# Designing a nanobody against MraZ

The target is the transcriptional regulator MraZ from an Acidimicrobiia bacterium. Its site spans strands, neighbouring loops and a helical stretch, mixing acidic side chains with an arginine and several hydrophobic patches.

Target sequence: MDRTFSGSHERIIDAKWRVSLPPEFRGGLDTEDRCILGRVPGSPCLGLWRQKSFDAAYRRLEGEVRSGAAGQNLLRWFSGNGYPVRGDAQGRIVVPEPLREVLRIDAAGAEARVFVAGVGERIELWNSEVWLETVGGAGAYADEGGLGSWSESSWL

Starting nanobody (VHH), 120 residues: EVQLVESGGGLVQAGGSLRLSCAASGFPVSDYIMYWYRQAPGKEREWVAAISRRGFAGYADSVKGRFTISRDNSKNTVYLQMNSLKPEDTAVYYCNVNLRDSSGILRIYWGQGTQVTVSS

Backbone model:
């Protein structure tokens, strides 16, 4: 886990629920034993982790439960929403059905858009409208001399 | 009948500027996220910029600081101001939007595109 992810890209999810990852994000996805697509605590997005990064995120949440900052059900929720996925030869992953509602994909065959963003040790997938309104709003605050910050302790 | 018509493309020398227009009909651009994509020869179509309903803009890393998306709701038109153009910006530029078709299924509607060629 010595590589961090950064940058953002808009992609179109296809009729088979596949998302093509940017080339710089594809390393190891088709050659690793397992990557995990799941939900990010406190954020309306999906997270894509390599297995070691997913395990590290779980251990960090365990620490928050032991300290009393979070409840045990957060661990169950985090682990129970994790689904193994694998990139194909073209760097595409299939979004598992239980996770599709997070991306606001409400019909089979719909043409939908996702923002694919690198956020440190994970890749995030966001509905494009939510991304622009959420992250774009934070950028507007920064441009006006103020920056609204999200509480990061609640999303890991 | 949804239509998106791009214009303003052309040949320009590196370092130059162009402004692309996307005239929309059949829907108000103010109610939807509007997008610019481009496709260079031999490459897949790639995202360039988007503007949200509230006017928040997002840009691909390759064009940040050089391109600006905007819209004029009174003309039902979306713009892409392209400054400091590079040969790598040579592509057909498309605007596009997600709308529900007559069956209620979300579809992407594409314009026909406008060619931008940047010579060195």
């Amino acid at each position: 886990m010595d590589r961090t992810f950064s940058g953002s890209h808009e992609r179109i999810i296809d009729a088979k629920w596949r998302v093509s990852l940017p080339p710089e994000f594809r390393g190891g996805l088709d050659t690793e034993d397992r990557c995990i697509l799941g939900r990010v605590p406190g954020s309306p997005c999906l997270g894509l982790w390599r297995q070691k990064s997913f395990d590290a995120a779980y251990r960090r949440l365990e620490g928050e439960v032991r300290s009393g900052a979070a409840g045990q059900n957060l661990l169950r929720w985090f682990s129970g929403n994790g689904y193994p996925v694998r990139g194909d030869a073209q760097g595409r992953i299939v979004v598992p059905e239980p996770l599709r509602e997070v991306l606001r994909i409400d019909a089979a065959g719909a043409e939908a858009r996702v923002f694919v963003a690198g956020v440190g040790e994970r890749i995030e997938l966001w509905n494009s409208e939510v991304w622009l309104e959420t992250v774009g709003g934070a950028g507007a605050y920064a441009d006006e001399g103020g920056l609204g910050s999200w509480s990061e302790s609640s999303w890991l | 009948e949804v239509q998106l018509v791009e214009s303003g493309g052309g040949l320009v020398q590196a370092g130059g500027s162009l402004r692309l227009s996307c005239a929309a009909s059949g829907f108000p651009v103010s109610d939807y996220i509007m997008y610019w994509y481009r496709q260079a020869p031999g490459k897949e179509r790639e995202w360039v910029a988007a503007i949200s309903r509230r006017g928040f803009a997002g840009y691909a890393d390759s064009v940040k600081g050089r391109f600006t998306i905007s819209r004029d709701n009174s003309k039902n038109t979306v713009y892409l101001q392209m400054n400091s153009l590079k040969p790598e910006d040579t592509a057909v530029y498309y605007c596009n939007v997600n709308l529900r078709d007559s069956s209620g299924i979300l579809r992407i509607y594409w314009g026909q595109g406008t060619q931008v060629t940047v010579s060195s």

Numbering runs sequentially along each chain and follows no antibody convention. Residues belong to the binder unless marked as the target's. All structures and outcomes here are computed rather than measured. Each design mutates the incumbent, the best design so far.

## 1. N98->D/L106->F

Which is predicted to bind more strongly, N98->D/L106->F or the starting nanobody? The starting nanobody, which remains the incumbent.

In CDR3, N98 hydrogen-bonds to target R113 and the backbone of target E111. Aspartate makes a salt bridge with that arginine but gives up the backbone bond. Positions 106 and 108 also lose their backbone hydrogen bonds to target E111, and the new charge pair apparently cannot compensate.

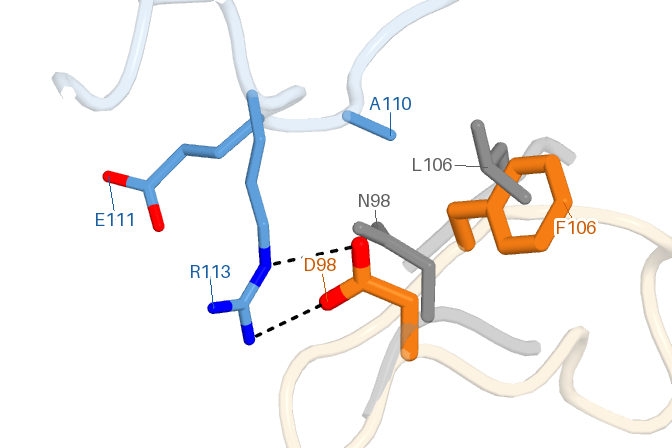
N98->D/L106->F near target A110, E111 and R113, with old side chains gray, new ones orange and target residues blue. Throughout, dashed lines are the polar contacts of just the one model drawn; the description keeps to bonds found in a majority of the models.

## 2. R53->K/I108->T

Is R53->K/I108->T expected to outperform the incumbent at binding? Yes, and both mutations are carried forward.

In CDR2, lysine preserves the salt bridge to target E129. In CDR3, I108 lies against target I12, E111 and R113 and bonds to the glutamate through its backbone, whereas T108 offers that glutamate a side-chain hydrogen bond. Framework Y37 also gains a bond to the backbone of target E10. A hydroxyl may suit this polar edge, though neither mutation is tested alone.

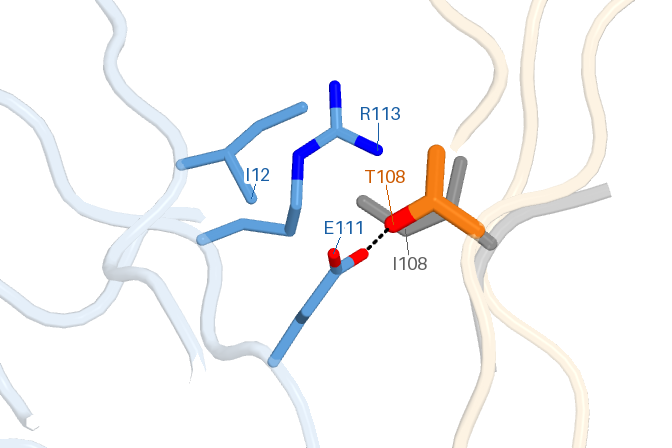
I108->T beside target I12, E111 and R113.

## 3. Y32->H/N98->A

Is Y32->H/N98->A predicted to bind worse than the incumbent? Yes, far worse.

Position 32 in CDR1 makes no lasting target contact with either side chain. A98 only grazes target R113, losing the asparagine's hydrogen bonds, and Y37 loses its bond to the backbone of target E10. The missing amide at 98 is the likelier cause.

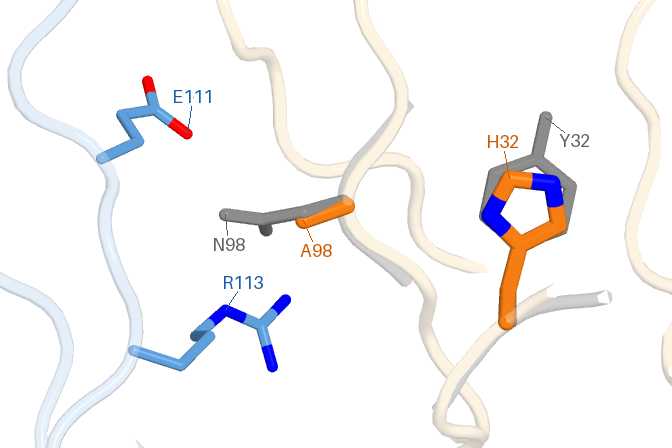
Y32->H/N98->A with target E111 and R113.

## 4. Y35->D/R54->S/V97->R

Does Y35->D/R54->S/V97->R improve predicted binding, or is it a liability? It is a severe liability.

In the incumbent, Y35 of CDR1 rests against target E10 and R113, R54 of CDR2 pairs with target E133, and V97 of CDR3 brushes target R113. The variant cannot be placed reliably, so its contacts are unknown. Plausibly, it suffers from replacing a ring with an acid near a glutamate while also removing a salt bridge.

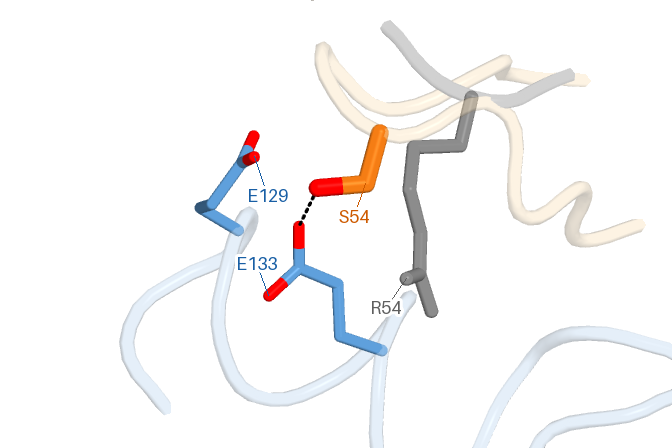
R54->S near target E129 and E133.

## 5. I51->D/F56->H/R100->L

Is I51->D/F56->H/R100->L predicted to be the better binder? No, it is predicted to be much worse.

No dependable binding arrangement emerges. Leucine cannot keep the salt bridge from CDR3's R100 to target D106, and histidine changes the CDR2 ring lying against target E133 and G137. I51 has no regular target contact, but a charge there might disturb the nanobody's own fold.

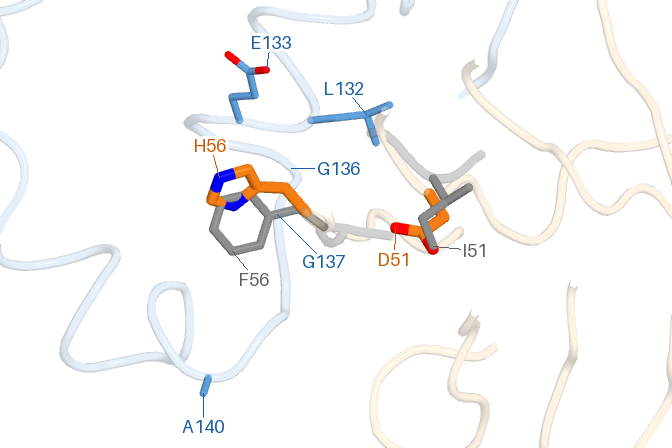
I51->D/F56->H with target L132, E133 and G137.

## 6. I33->T/F56->G/A57->F

Between I33->T/F56->G/A57->F and the incumbent, which has the stronger modelled binding? The incumbent does.

I33 in CDR1 sits against target E129 and L132, which threonine hardly reaches. Glycine removes the ring at 56, while F57 gains packing against target G137 and A138 and a backbone hydrogen bond to the former. S52 gains contact with target E133, but Y37 loses its bond to the target backbone. The gains seem too small to repay the losses.

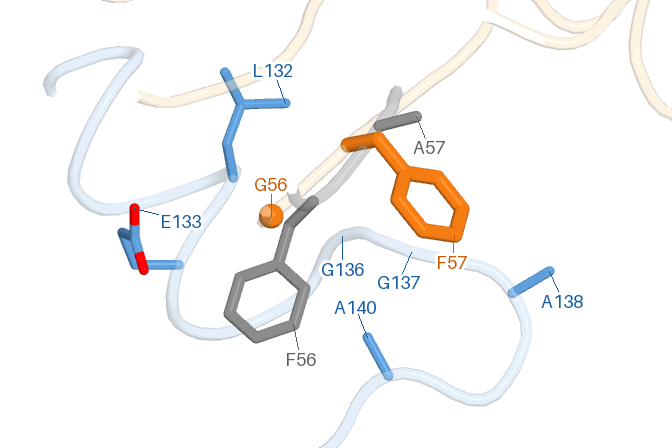
F56->G/A57->F near target E133, G137 and A138.

## 7. S52->A/L106->W

Does S52->A/L106->W outperform the incumbent in predicted binding? No, it underperforms badly.

S52 in CDR2 touches target L132 and hydrogen-bonds to target E133, and alanine lacks its hydroxyl. L106 only skims target A110 and E111 in this incumbent, and tryptophan may be too bulky there. With the variant's placement uncertain, either explanation is tentative.

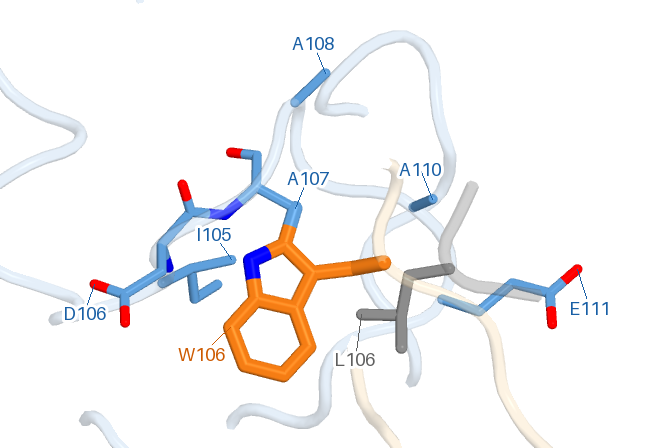
L106->W near target D106, A110 and E111.

## 8. Y35->D/K53->N/N98->W

Is Y35->D/K53->N/N98->W expected to bind worse than the incumbent? Yes, by a wide margin.

The mutations remove the ring against target E10 and R113, the charge paired with target E129, and the amide bonded to target E111 and R113. No reliable complex results, perhaps because all three CDRs lose contacts at once.

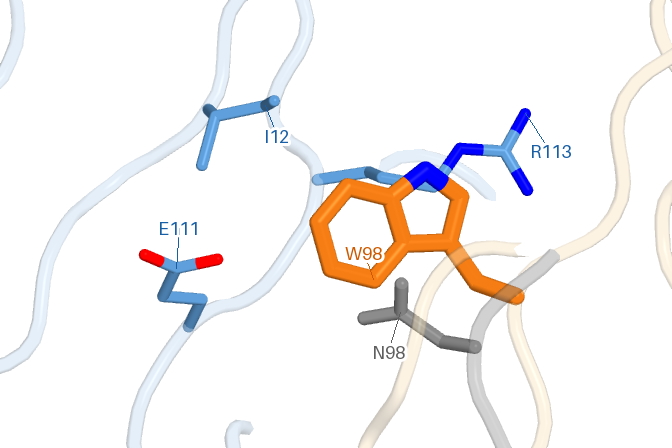
N98->W beside target I12, E111 and R113.

## 9. A50->I/N96->W/R100->H

Does A50->I/N96->W/R100->H help or harm computed binding? It harms it greatly.

A50 in CDR2 fits against target L132, and N96 in CDR3 hydrogen-bonds to target R113. Larger residues may crowd both spots, while mostly neutral histidine is a poor substitute for arginine opposite target D106. The variant's position is too uncertain to confirm this.

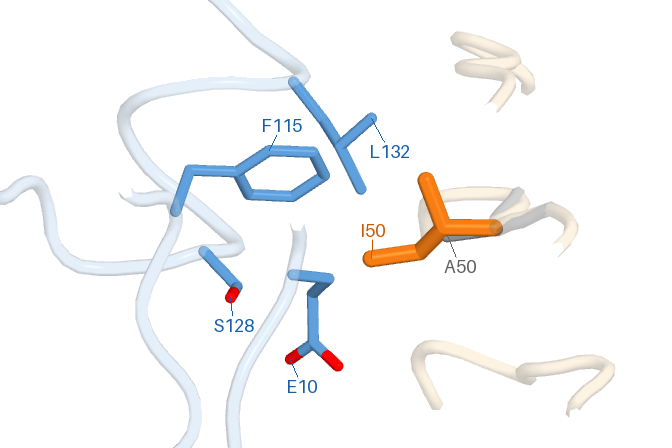
A50->I, with the variant overlaid on the incumbent's pose, near target E10, F115 and L132.

## 10. S52->N/N98->H

Is S52->N/N98->H predicted to bind better than the incumbent? No, far worse.

Both new side chains can form hydrogen bonds, yet the design finds no convincing fit. The bonds from S52 to target E133, and from N98 to target E111 and R113, probably depend on size and geometry as well as polarity.

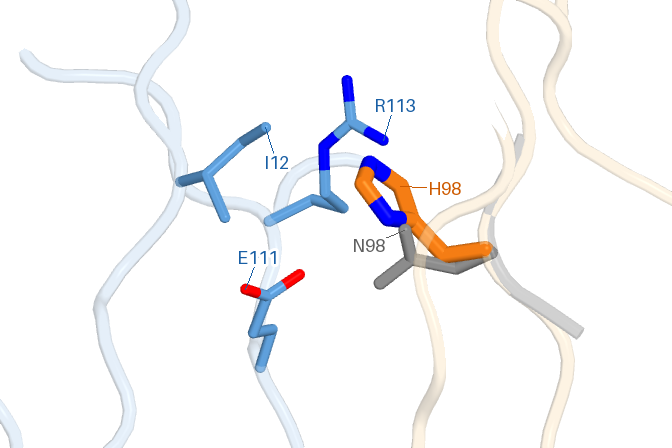
N98->H, superimposed on the incumbent's pose, beside target I12, E111 and R113.

## 11. Y35->F/S52->T/R100->M

Which ranks higher in predicted binding, Y35->F/S52->T/R100->M or the incumbent? The incumbent, by a long way.

Phenylalanine retains the ring that meets target E10 and R113. Threonine adds a methyl where S52 meets target L132 and E133, and methionine removes the charge facing target D106. Without a trustworthy model of the complex, the loss cannot be divided among them.

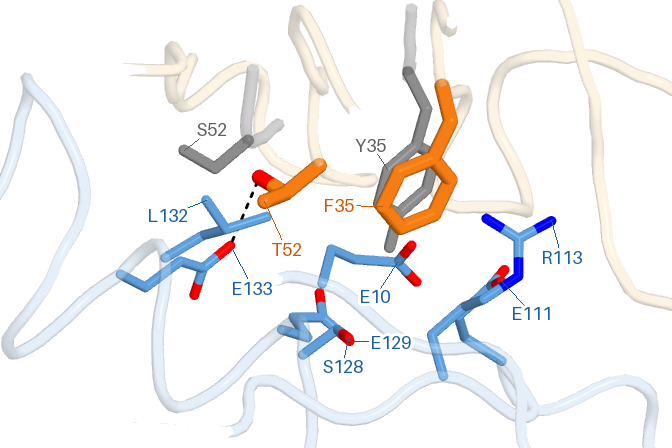
Y35->F/S52->T with target E10, R113, L132 and E133.

## 12. Y32->H/Y35->F/F56->Y

Is Y32->H/Y35->F/F56->Y expected to outperform the incumbent at binding? Yes, and it becomes the new incumbent with all three mutations.

H32 still makes no consistent target contact. F35 lies against target E10 and R113 as tyrosine does, suggesting that the hydroxyl is dispensable. Y56 stays against target E133 but no longer packs against target G137. These contacts do not explain the gain. The result does hint that designs 3 and 11 suffer from mutations other than Y32->H and Y35->F.

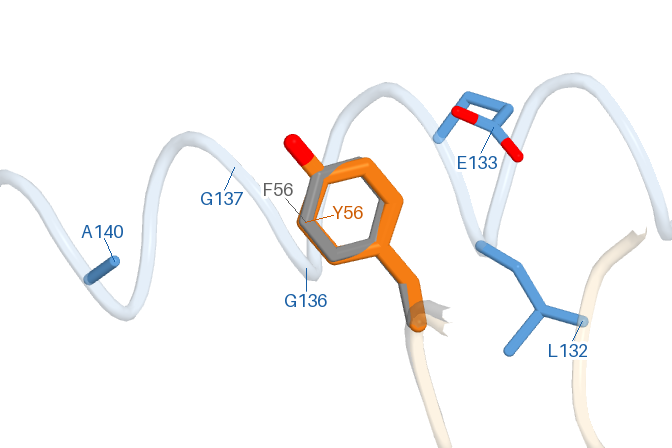
F56->Y near target L132, E133 and G137.

## 13. S52->Y/R54->G/L106->I

Is S52->Y/R54->G/L106->I worse than the incumbent in modelled binding? Yes, much worse.

S52 and R54 both engage target E133, so a bulky ring and a glycine probably undo that hydrogen bond and salt bridge together. Isoleucine branches close to the main chain and might disturb the backbone bond between L106 and target E111. The new contacts cannot be established.

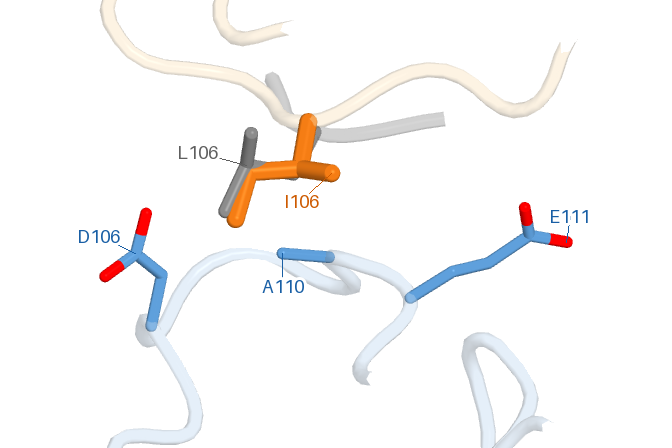
L106->I, overlaid on the incumbent's pose, near target D106, A110 and E111.

## 14. F35->T/Y56->D/R100->Q

Is F35->T/Y56->D/R100->Q an asset or a liability for predicted binding? It is a major liability.

The design loses both rings, one against target E10 and R113 and one against target E133, along with the charge paired with target D106. D56 may also repel the acidic helix, although no credible complex is available to show this.

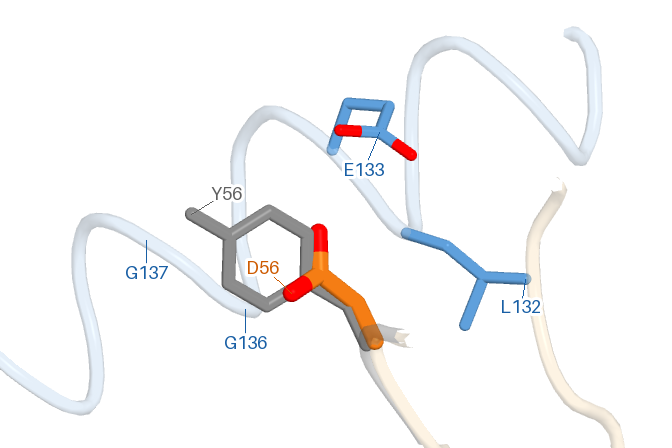
Y56->D, placed on the incumbent's pose, near target E133, G136 and G137.

## 15. N96->G/L106->Q

Is N96->G/L106->Q predicted to be the better binder? No, it falls far behind the incumbent.

Glycine removes the amide bonded to target R113 and may loosen the base of CDR3. Glutamine could in principle keep the backbone bond from 106 to target E111, so suspicion leans toward position 96. The variant's placement is unresolved, however, and neither mutation is isolated.

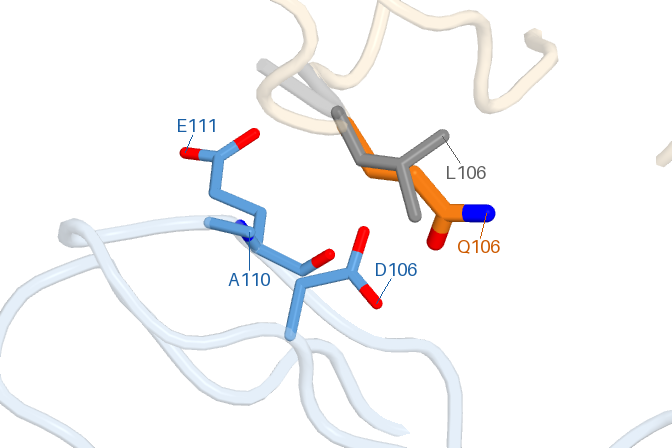
L106->Q, superimposed on the incumbent's pose, near target D106, A110 and E111.

## 16. S52->T/G58->V

Which is expected to bind more strongly, S52->T/G58->V or the incumbent? The incumbent, by a large margin.

Both CDR2 positions lie near target L132: S52 rests against it while bonding to target E133, and G58 just reaches it. The variant has no well-defined position on the target. Two branched side chains may leave too little room for the helix.

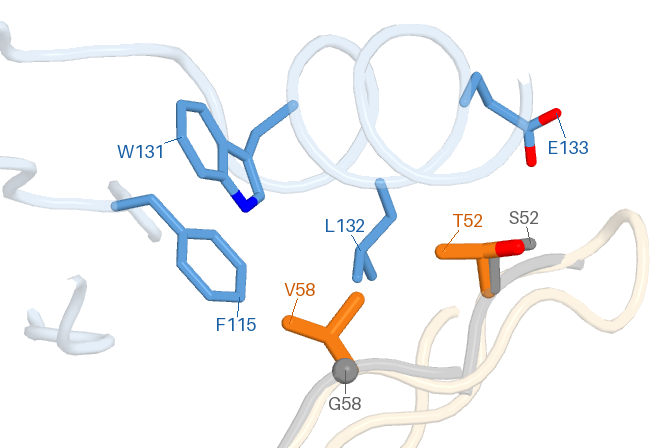
S52->T/G58->V, overlaid on the incumbent's pose, with target F115, W131, L132 and E133.

## 17. I33->Y/N96->G

Does I33->Y/N96->G outperform the incumbent in computed binding? No, it underperforms heavily.

Tyrosine may overfill the space where I33 meets target E129 and L132, and glycine again removes the side chain bonded to target R113. This reading rests on the incumbent's contacts, since the variant cannot be positioned with confidence.

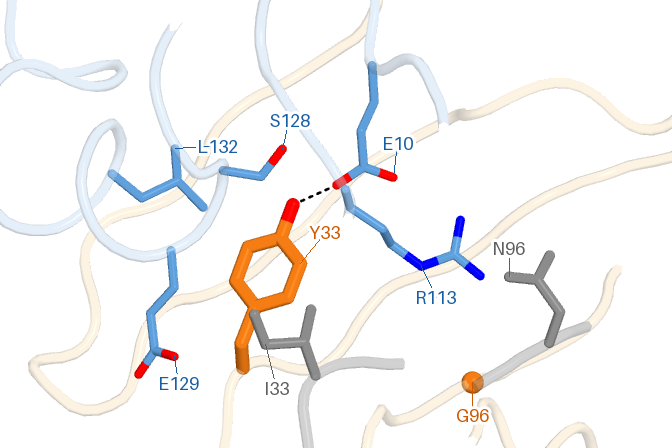
I33->Y/N96->G with target E10, R113, E129 and L132.

## The resulting nanobody

Design 12 is the overall best, carrying Y32->H/Y35->F/R53->K/F56->Y/I108->T. Its predicted binding is far better than that of the starting nanobody, and its interface is modelled with moderate confidence.

Final sequence: EVQLVESGGGLVQAGGSLRLSCAASGFPVSDHIMFWYRQAPGKEREWVAAISKRGYAGYADSVKGRFTISRDNSKNTVYLQMNSLKPEDTAVYYCNVNLRDSSGILRTYWGQGTQVTVSS

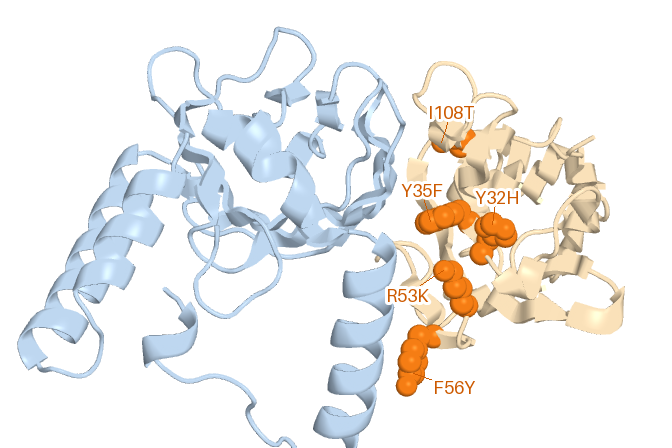
The whole final complex, with the target pale blue, the binder pale orange and side chains that differ from the start as orange spheres.

## What this target wants from a binder

Every design combines mutations, so preferences at single positions remain inferences.

Along the target's helix, the predictions favor positive charges at 53 and 54, paired with target E129 and E133. They also favor a medium hydrophobic residue at 33 and a small serine at 52 against target L132, with an aromatic ring at 56.

Across the strands, they favor aromatic packing: F35 against target E10 and R113, framework W47 against target H9, E10 and F115, and framework W110 against target I12. Y37 hydrogen-bonds to target E10. These three framework residues are never varied. Asparagines at 96 and 98 suit target R113, the first bonding to it and the second, in the final model, resting against it.

At the target's loop, the predictions favor R100 opposite target D106, with L106 and T108 hydrogen-bonding to target E111. Binder I105 adds packing against target A110, and R107 bonds to the backbone of target G109.

The predictions argue against replacing S52, N96, N98, R100 or L106, removing the rings at 35 and 56, or stripping positive charge from CDR2, since every design that does so ranks lower. They favor modest changes that preserve the salt bridges and rings.